# Mutating a minibinder against ribosomal protein bS6

The target is bS6, a protein of the small ribosomal subunit, from Buchnera aphidicola subsp. Baizongia pistaciae. The site is the face of a β-sheet, bordered by a loop and a short helical segment.

Target sequence: MRHYEIILLIHPDCSEKLPIMIEKFKKLVIGYKGRIHRLEDWGRRQLAYSINKLHKAHYFLMNIEVPSNCIQDLSNTFRYDDLVIRNIIMHVKKSVTEISPMLKSKEDKLDKKDRVVVS

Starting binder, 86 residues: NEFREKILSNIEYLRKRLEKGDSDVFFDIAVLAQYILPMGDSVSEDEYNDYLENLKEIIEAALKSKDATEEQREELKKVLKVIENQ

The predicted pose of the binder on its target:
Amino acid sequence: MRHYEIILLIHPDCSEKLPIMIEKFKKLVIGYKGRIHRLEDWGRRQLAYSINKLHKAHYFLMNIEVPSNCIQDLSNTFRYDDLVIRNIIMHVKKSVTEISPMLKSKEDKLDKKDRVVVS
Amino acid sequence: NEFREKILSNIEYLRKRLEKGDSDVFFDIAVLAQYILPMGDSVSEDEYNDYLENLKEIIEAALKSKDATEEQREELKKVLKVIENQ
Repeated sequence: MRHYEIILLIHPDCSEKLPIMIEKFKKLVIGYKGRIHRLEDWGRRQLAYSINKLHKAHYFLMNIEVPSNCIQDLSNTFRYDDLVIRNIIMHVKKSVTEISPMLKSKEDKLDKKDRVVVS
Repeated sequence: NEFREKILSNIEYLRKRLEKGDSDVFFDIAVLAQYILPMGDSVSEDEYNDYLENLKEIIEAALKSKDATEEQREELKKVLKVIENQ
């Protein structure tokens, strides 16, 4: 069992299919007796630069714990899914469970104020 | 902080793959950049600059490799221009 961080860039016009896609990925992980430690849906966001003439993508992040043969199946699943524009799978020493800064800003009242920042 | 350490270790993971001649690393570097670059409003200026410096270094190293395809090279050049305009 190893820990992996996965980042997916998904076609921006396919948000209605996203729950089905994510359930497929989760079932694959569970089928290998793996665990999902973190799952973040960043929504549709502006790309920093265009990919295949697309200017937005749906960002999705996972931290999982799976055997290495599960990673091969996940990689193939991402590669052959037409809606996955890009993906990365990174082997990490441990899964991060802390919510990404991209999601904290709306729920954290004390963000910039505690840093003594003049507005 | 733990998030900053994670981001920097993700970059180092890709740097090690690049040094080993992993021909699949070039788009992976670009994807990590797409993940990091929107963070400018969500992390401190010091954290963000640290990320940008590390990204620039790995992208410049990747662009020196003969193993990248033209498509991969073109995408990495786009990333580099975005970083330099920060």

The target's sheet exposes hydrophobic Ile7, Leu9, Trp42, Ile88 and Met90 alongside charged Glu5 and Arg86. Its loop presents Leu47, Ala48 and Tyr49, and its helical segment Pro101 and Met102. The binder lays helix 2 across the sheet, flanked by helices 1 and 4.

Every structure and change in binding here comes from computation, not measurement. Mutations are always in the binder, and each mutant is compared with the baseline, the best design so far.

## Lys6 to Ala, Phe27 to Asp, Gln34 to Asp

Lys6 forms a salt bridge with target Glu5, and Phe27 rests against target Arg86. Gln34 hydrogen-bonds to the target's Tyr59 and the backbone of its Ala48 and Tyr49. Predicted affinity is lower for this mutant. Asp34 pairs with Arg86, but the Glu5 bridge, the Phe27 contact and the bonds to the loop backbone disappear, probably outweighing that gain.

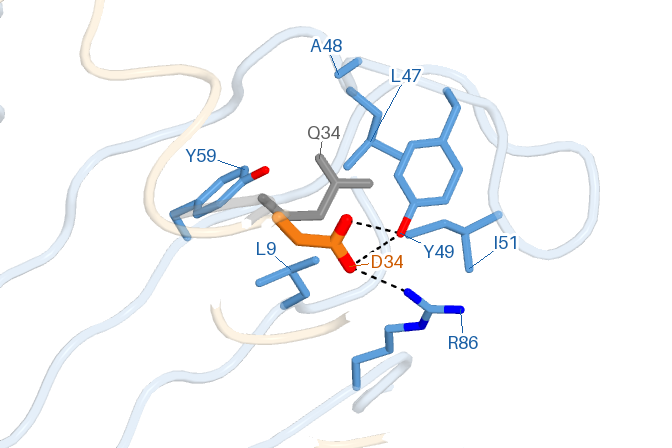
Gln34 to Asp, with the old side chain gray, the new one orange, and target residues including Tyr49, Tyr59 and Arg86 blue. Each close-up shows one of several predicted models, with close polar atoms joined by dashes; the text follows the consensus of the predictions, so the two can differ.

## Lys6 to Phe, Tyr35 to Thr, Val79 to Lys

Lys6 pairs with target Glu5, Tyr35 lies against target Ile7, Trp42 and Leu61, and Val79 touches target Tyr49. The mutant is expected to be a far weaker binder, and its placement is uncertain. Losing a salt bridge and a well-packed ring together may be too costly.

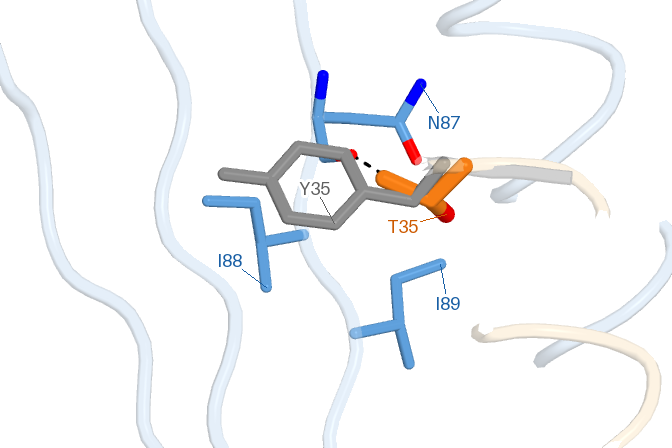
Tyr35 to Thr, with the old binder overlaid on the new pose, near target Asn87, Ile88 and Ile89.

## Asp28 to Met, Gln34 to Met

Asp28 touches target Ile88, while Gln34 holds the target loop. Predicted affinity comes out lower. Both methionines keep similar neighbours, but Met34 has no amide to bond to the loop backbone, a likely source of the loss.

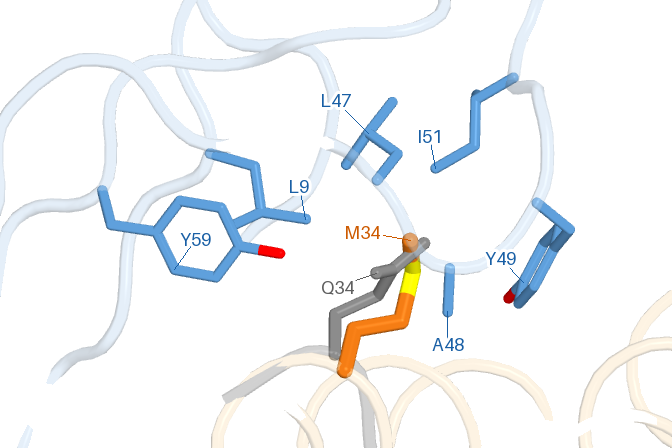
Gln34 to Met beside target Leu47, Ala48, Tyr49 and Ile51.

## Val31 to Met, Gln34 to Asp

Val31 sits on target Ile7, Arg86, Asn87 and Ile88, one turn from the loop-binding Gln34. With both replaced, predicted affinity is far lower. Met31 keeps only Arg86 and Asn87. Asp34 again trades the loop backbone bonds for a salt bridge to Arg86, apparently a poor exchange.

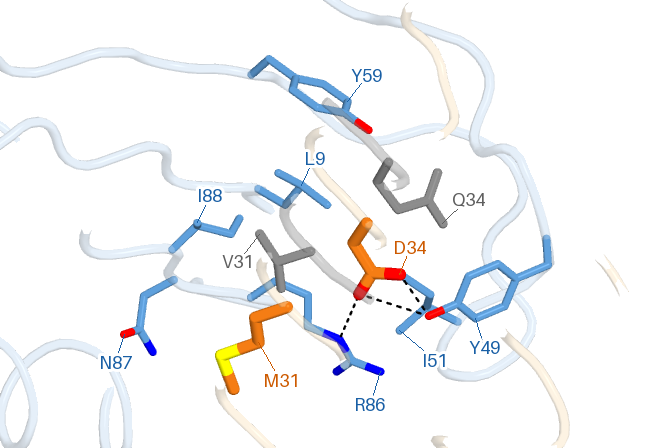
Gln34 to Asp and Val31 to Met among target Tyr49, Arg86, Asn87 and Ile88.

## Val31 to Met

Here only Val31, over the middle of the sheet, is replaced. Predicted affinity is about the same. Met31 reaches target Leu9 but gives up Asn87. This points to Asp34 as the source of the previous loss, at least alongside Met31.

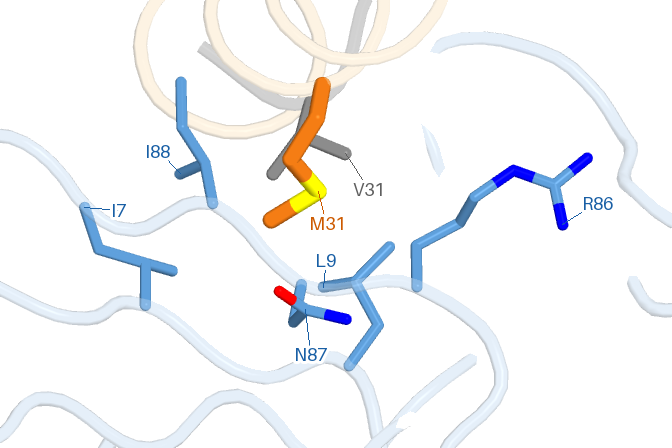
Val31 to Met over target Ile7, Leu9, Arg86 and Ile88.

## Lys78 to Tyr

Lys78, on helix 4, leans against target Tyr49. The mutant is expected to bind about as well as the baseline. Tyr78 keeps that contact, so a ring seems to offer little beyond lysine's aliphatic stem.

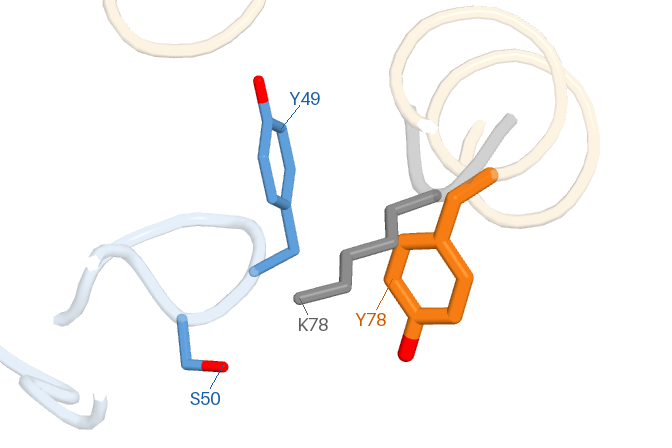
Lys78 to Tyr beside target Tyr49 and Ser50.

## Lys78 to Phe

The same lysine beside target Tyr49 now becomes a ring without a hydroxyl. Predicted affinity is essentially unchanged. Phe78 also touches Tyr49, suggesting a tolerant position.

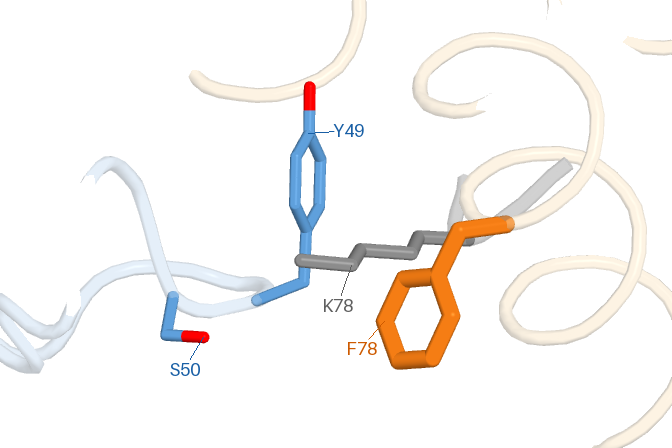
Lys78 to Phe beside target Tyr49 and Ser50.

## Phe3 to Met, Ala30 to Tyr, Tyr35 to Leu

Phe3 touches target Ser100 and Pro101, the Ala30 backbone bonds to target Tyr49, and Tyr35 covers target Ile7 and Trp42. A much weaker binder is expected, with no reliable docking geometry. Crowding at position 30 or the missing ring at 35 could contribute, but the effects cannot be separated.

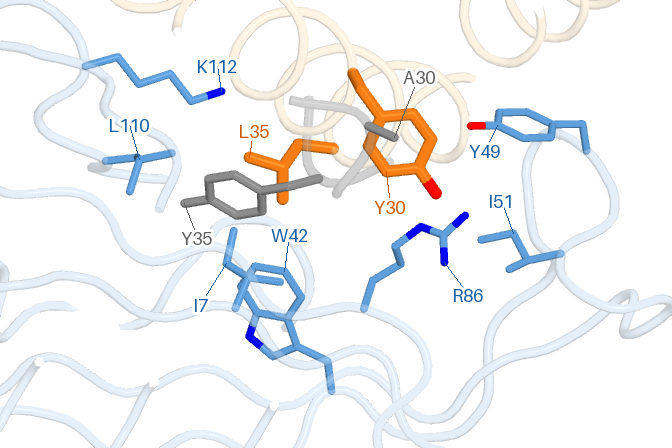
Tyr35 to Leu and Ala30 to Tyr, with target Ile7, Trp42, Tyr49 and Arg86.

## Asn10 to Thr, Val31 to Met

Asn10, on helix 1, hydrogen-bonds to target Glu5 and touches target Met90, while Val31 sits on the sheet. Predicted affinity is higher, and this mutant becomes the baseline. Thr10 keeps Met90 without the hydrogen bond, and binder Lys6 now touches Met90 too. Met31 adds target Leu9 to all of valine's partners. Since Met31 alone is neutral, Thr10 appears to make the difference, either itself or by helping the methionine settle.

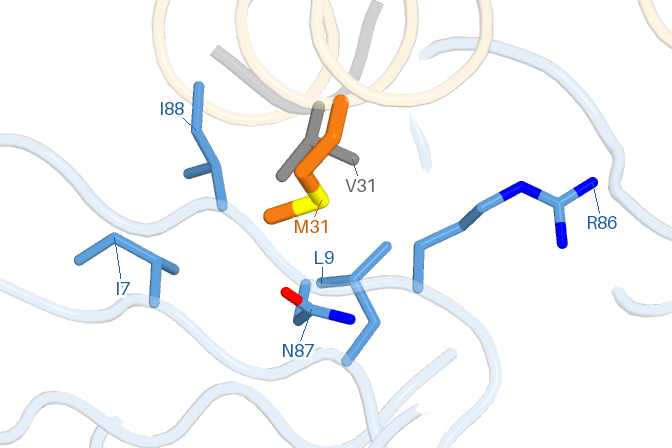
Val31 to Met against target Ile7, Leu9, Arg86, Asn87 and Ile88.

## Thr10 to Phe, Met31 to Phe, Gln34 to Glu

Thr10 touches target Met90, Met31 spans the sheet, and Gln34 bonds to the target loop. This combination is expected to be a weaker binder. Phe10 adds target Ile88, Phe31 adds target Tyr59, and Glu34 keeps the loop bonds, so the contacts offer no clear explanation. Partly burying glutamate's charge is one possible cost.

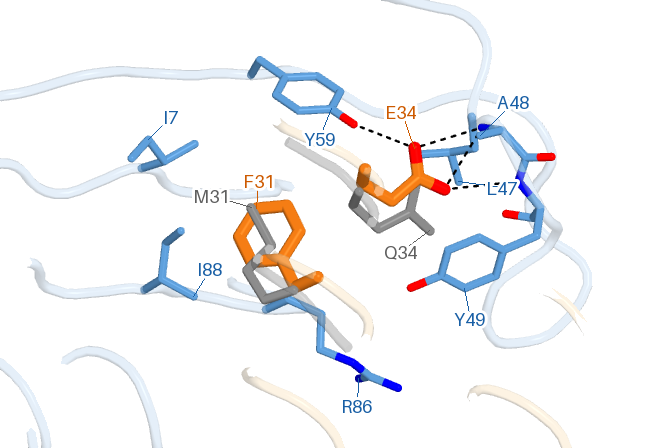
Met31 to Phe and Gln34 to Glu among target Ile7, Ala48, Tyr49 and Tyr59.

## Phe27 to Asp, Gln34 to Glu, Tyr35 to His

Phe27 meets target Arg86 and Gln34 the target loop. In this baseline, Tyr35 bonds to target Glu5 and touches target Ile7, Trp42 and Met90. Predicted affinity is far lower, and the pose is too uncertain to read. The added acids on helix 2 may be costly to desolvate.

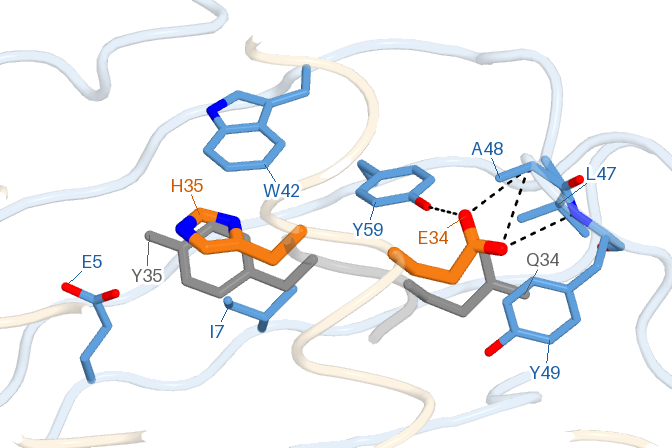
Gln34 to Glu and Tyr35 to His, with target Glu5, Trp42, Ala48 and Tyr49.

## Asp28 to Phe, Gln34 to Met

Asp28 only grazes target Asn87 and Ile88, whereas Gln34 bonds to the loop backbone. The result is expected to be a far weaker binder, and it cannot be placed with confidence. Loss of the amide is again a suspect, though the bulky Phe28 may share the blame.

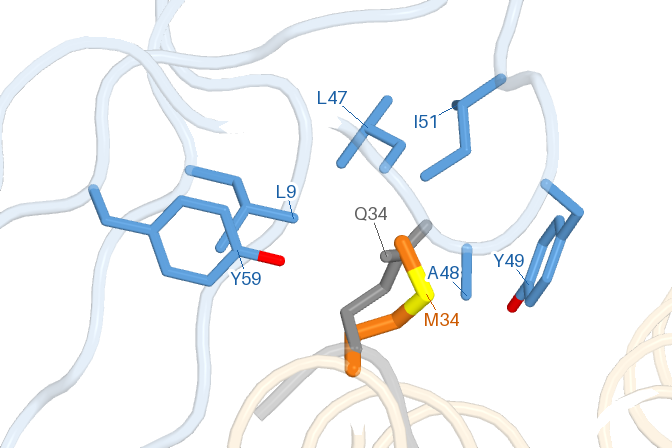
Gln34 to Met near target Leu47, Ala48, Tyr49 and Tyr59.

## Tyr35 to His

Tyr35, bonded to target Glu5 and nestled against target Ile7, Trp42 and Met90, now changes alone. Predicted affinity is higher, so His35 joins the baseline. The smaller ring keeps only Ile7 and Trp42, which leaves the gain unexplained. It does suggest that the earlier loss with His35 depended on the accompanying acids.

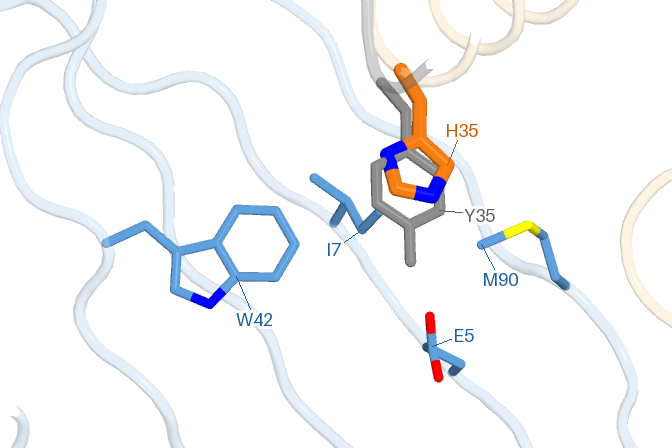
Tyr35 to His among target Glu5, Ile7, Trp42 and Met90.

## Lys6 to Tyr, Ala30 to Leu, Leu37 to Thr

Lys6 pairs with target Glu5, the Ala30 backbone bonds to target Tyr49, and Leu37 touches target Ala48. Predicted affinity is much lower, with no dependable model of the complex. Tyrosine cannot keep the salt bridge, and the other mutations may disturb the fit against the loop.

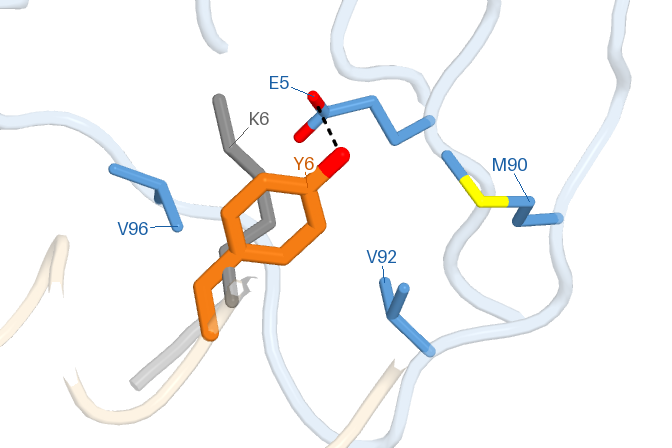
Lys6 to Tyr, with the old binder overlaid on the new pose, near target Glu5, Met90, Val92 and Val96.

## Val79 to Ala

Val79, on helix 4, touches target Tyr49. Shortening it leaves predicted affinity about level. Ala79 still reaches the ring, so valine's extra bulk seems dispensable.

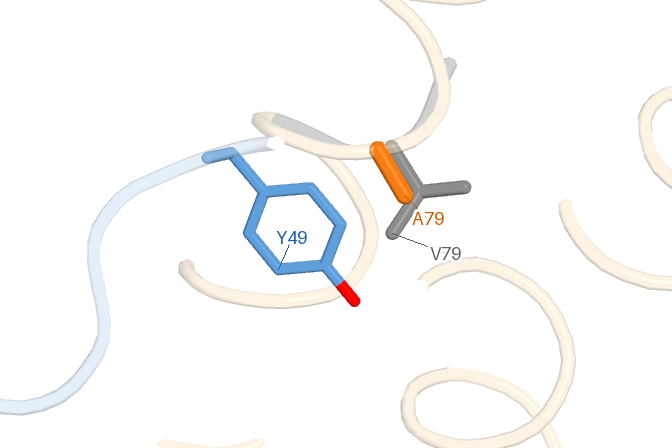
Val79 to Ala beside target Tyr49.

## Asp28 to Trp, Met31 to Tyr

Asp28 touches target Ile88, next to the patch of sheet under Met31. This mutant is expected to be a far weaker binder. The binder shifts, both new rings reach target Met102, and binder Lys6 loses its bridge to target Glu5. The two large side chains probably do not fit the original arrangement.

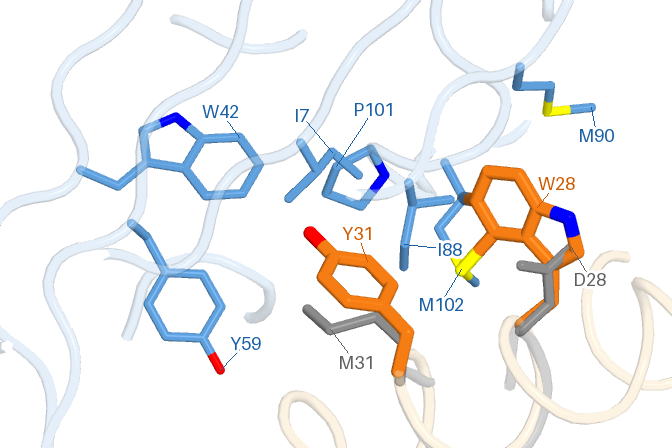
Met31 to Tyr and Asp28 to Trp, with the old binder overlaid on the new pose, near target Ile7, Ile88 and Met102.

## Phe27 to Glu, Gln34 to Glu

Phe27 lies on target Arg86, and Gln34 bonds to the backbone of target Ala48 and Tyr49. Far lower affinity is predicted, and the binding geometry is unresolved. Acids at this pair of positions again seem unwelcome, despite the nearby arginine.

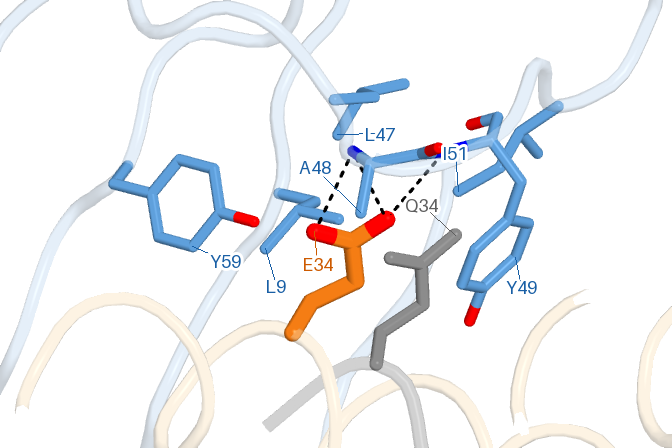
Gln34 to Glu near target Leu47, Ala48, Tyr49 and Ile51.

## His35 to Tyr, Pro38 to Val, Ser42 to His

His35 touches target Ile7 and Trp42, while Pro38 and Ser42 make no consistent target contact in this baseline. Predicted affinity is slightly higher, and all three mutations are carried forward. Tyr35 regains target Glu5 and Met90, Val38 meets target Tyr59 and Met102, and His42 lies against target Pro101 and Met102. Since histidine was preferred at 35 when tested alone, the new packing at 38 and 42 plausibly supplies the gain, though neither is isolated.

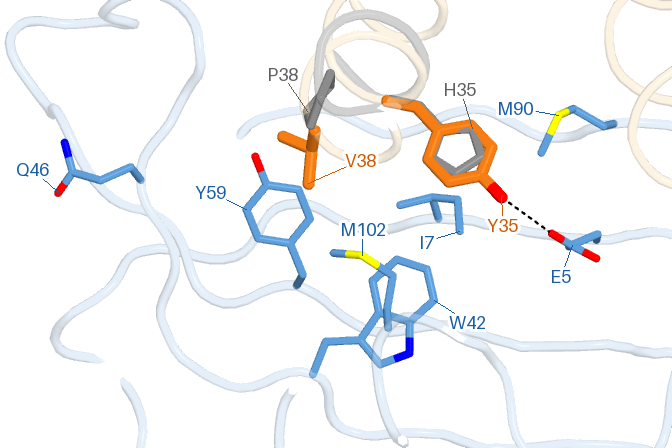
His35 to Tyr and Pro38 to Val among target Glu5, Trp42, Tyr59 and Met102.

## Ala30 to Met, Glu71 to Asp

The Ala30 backbone bonds to target Tyr49, and Glu71 forms a salt bridge with target Arg86. Predicted affinity hardly moves, and the baseline stays. Met30 keeps the backbone bond, while the shorter Asp71 loses the bridge, which may therefore matter little.

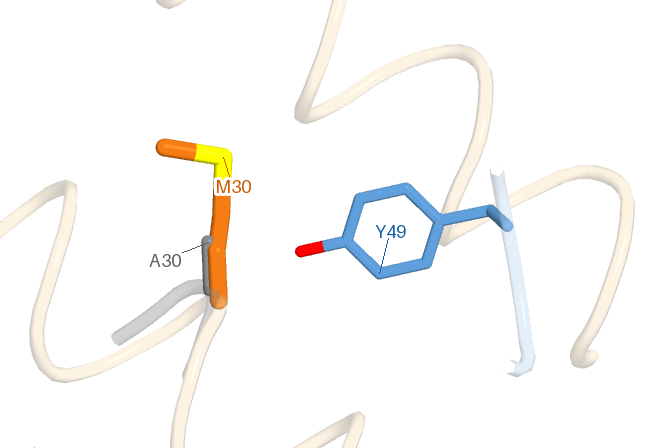
Ala30 to Met beside target Tyr49.

## Asn10 to Thr, Val31 to Met, Pro38 to Val and Ser42 to His together

The best design carries these four mutations, with position 35 back at tyrosine. It is expected to be a far stronger binder than the starting design, and its interface is modelled with confidence.

Final binder: NEFREKILSTIEYLRKRLEKGDSDVFFDIAMLAQYILVMGDHVSEDEYNDYLENLKEIIEAALKSKDATEEQREELKKVLKVIENQ

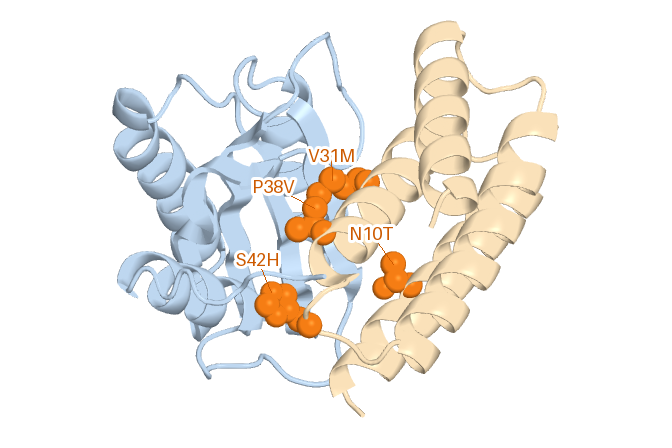
The final complex, with the target pale blue, the binder pale orange, and side chains that differ from the start as orange spheres.

## What bS6 wants from a binder

The predictions favor an interface carried by binder helix 2. At position 31, a flexible methionine suits the target's sheet when paired with threonine at 10. At 34, they favor glutamine, whose neutral amide bonds to the target's loop backbone: every mutant replacing it has lower predicted affinity, although none changes it alone. Position 35 suits a ring, histidine or tyrosine, against target Ile7 and Trp42.

Around this core, the favored designs keep binder Lys6 paired with target Glu5 and binder Phe27 on target Arg86. Valine at 38 and histidine at 42 may help by extending the packing to target Met102. Binder positions 78 and 79 tolerate the substitutions tried, which all preserve contact with target Tyr49.

What to avoid is inferred from combined mutations. The predictions disfavor acids at 27 and 34, methionine at 34, large rings at 28 and 31, and combinations that remove the lysine at 6 or the ring at 35.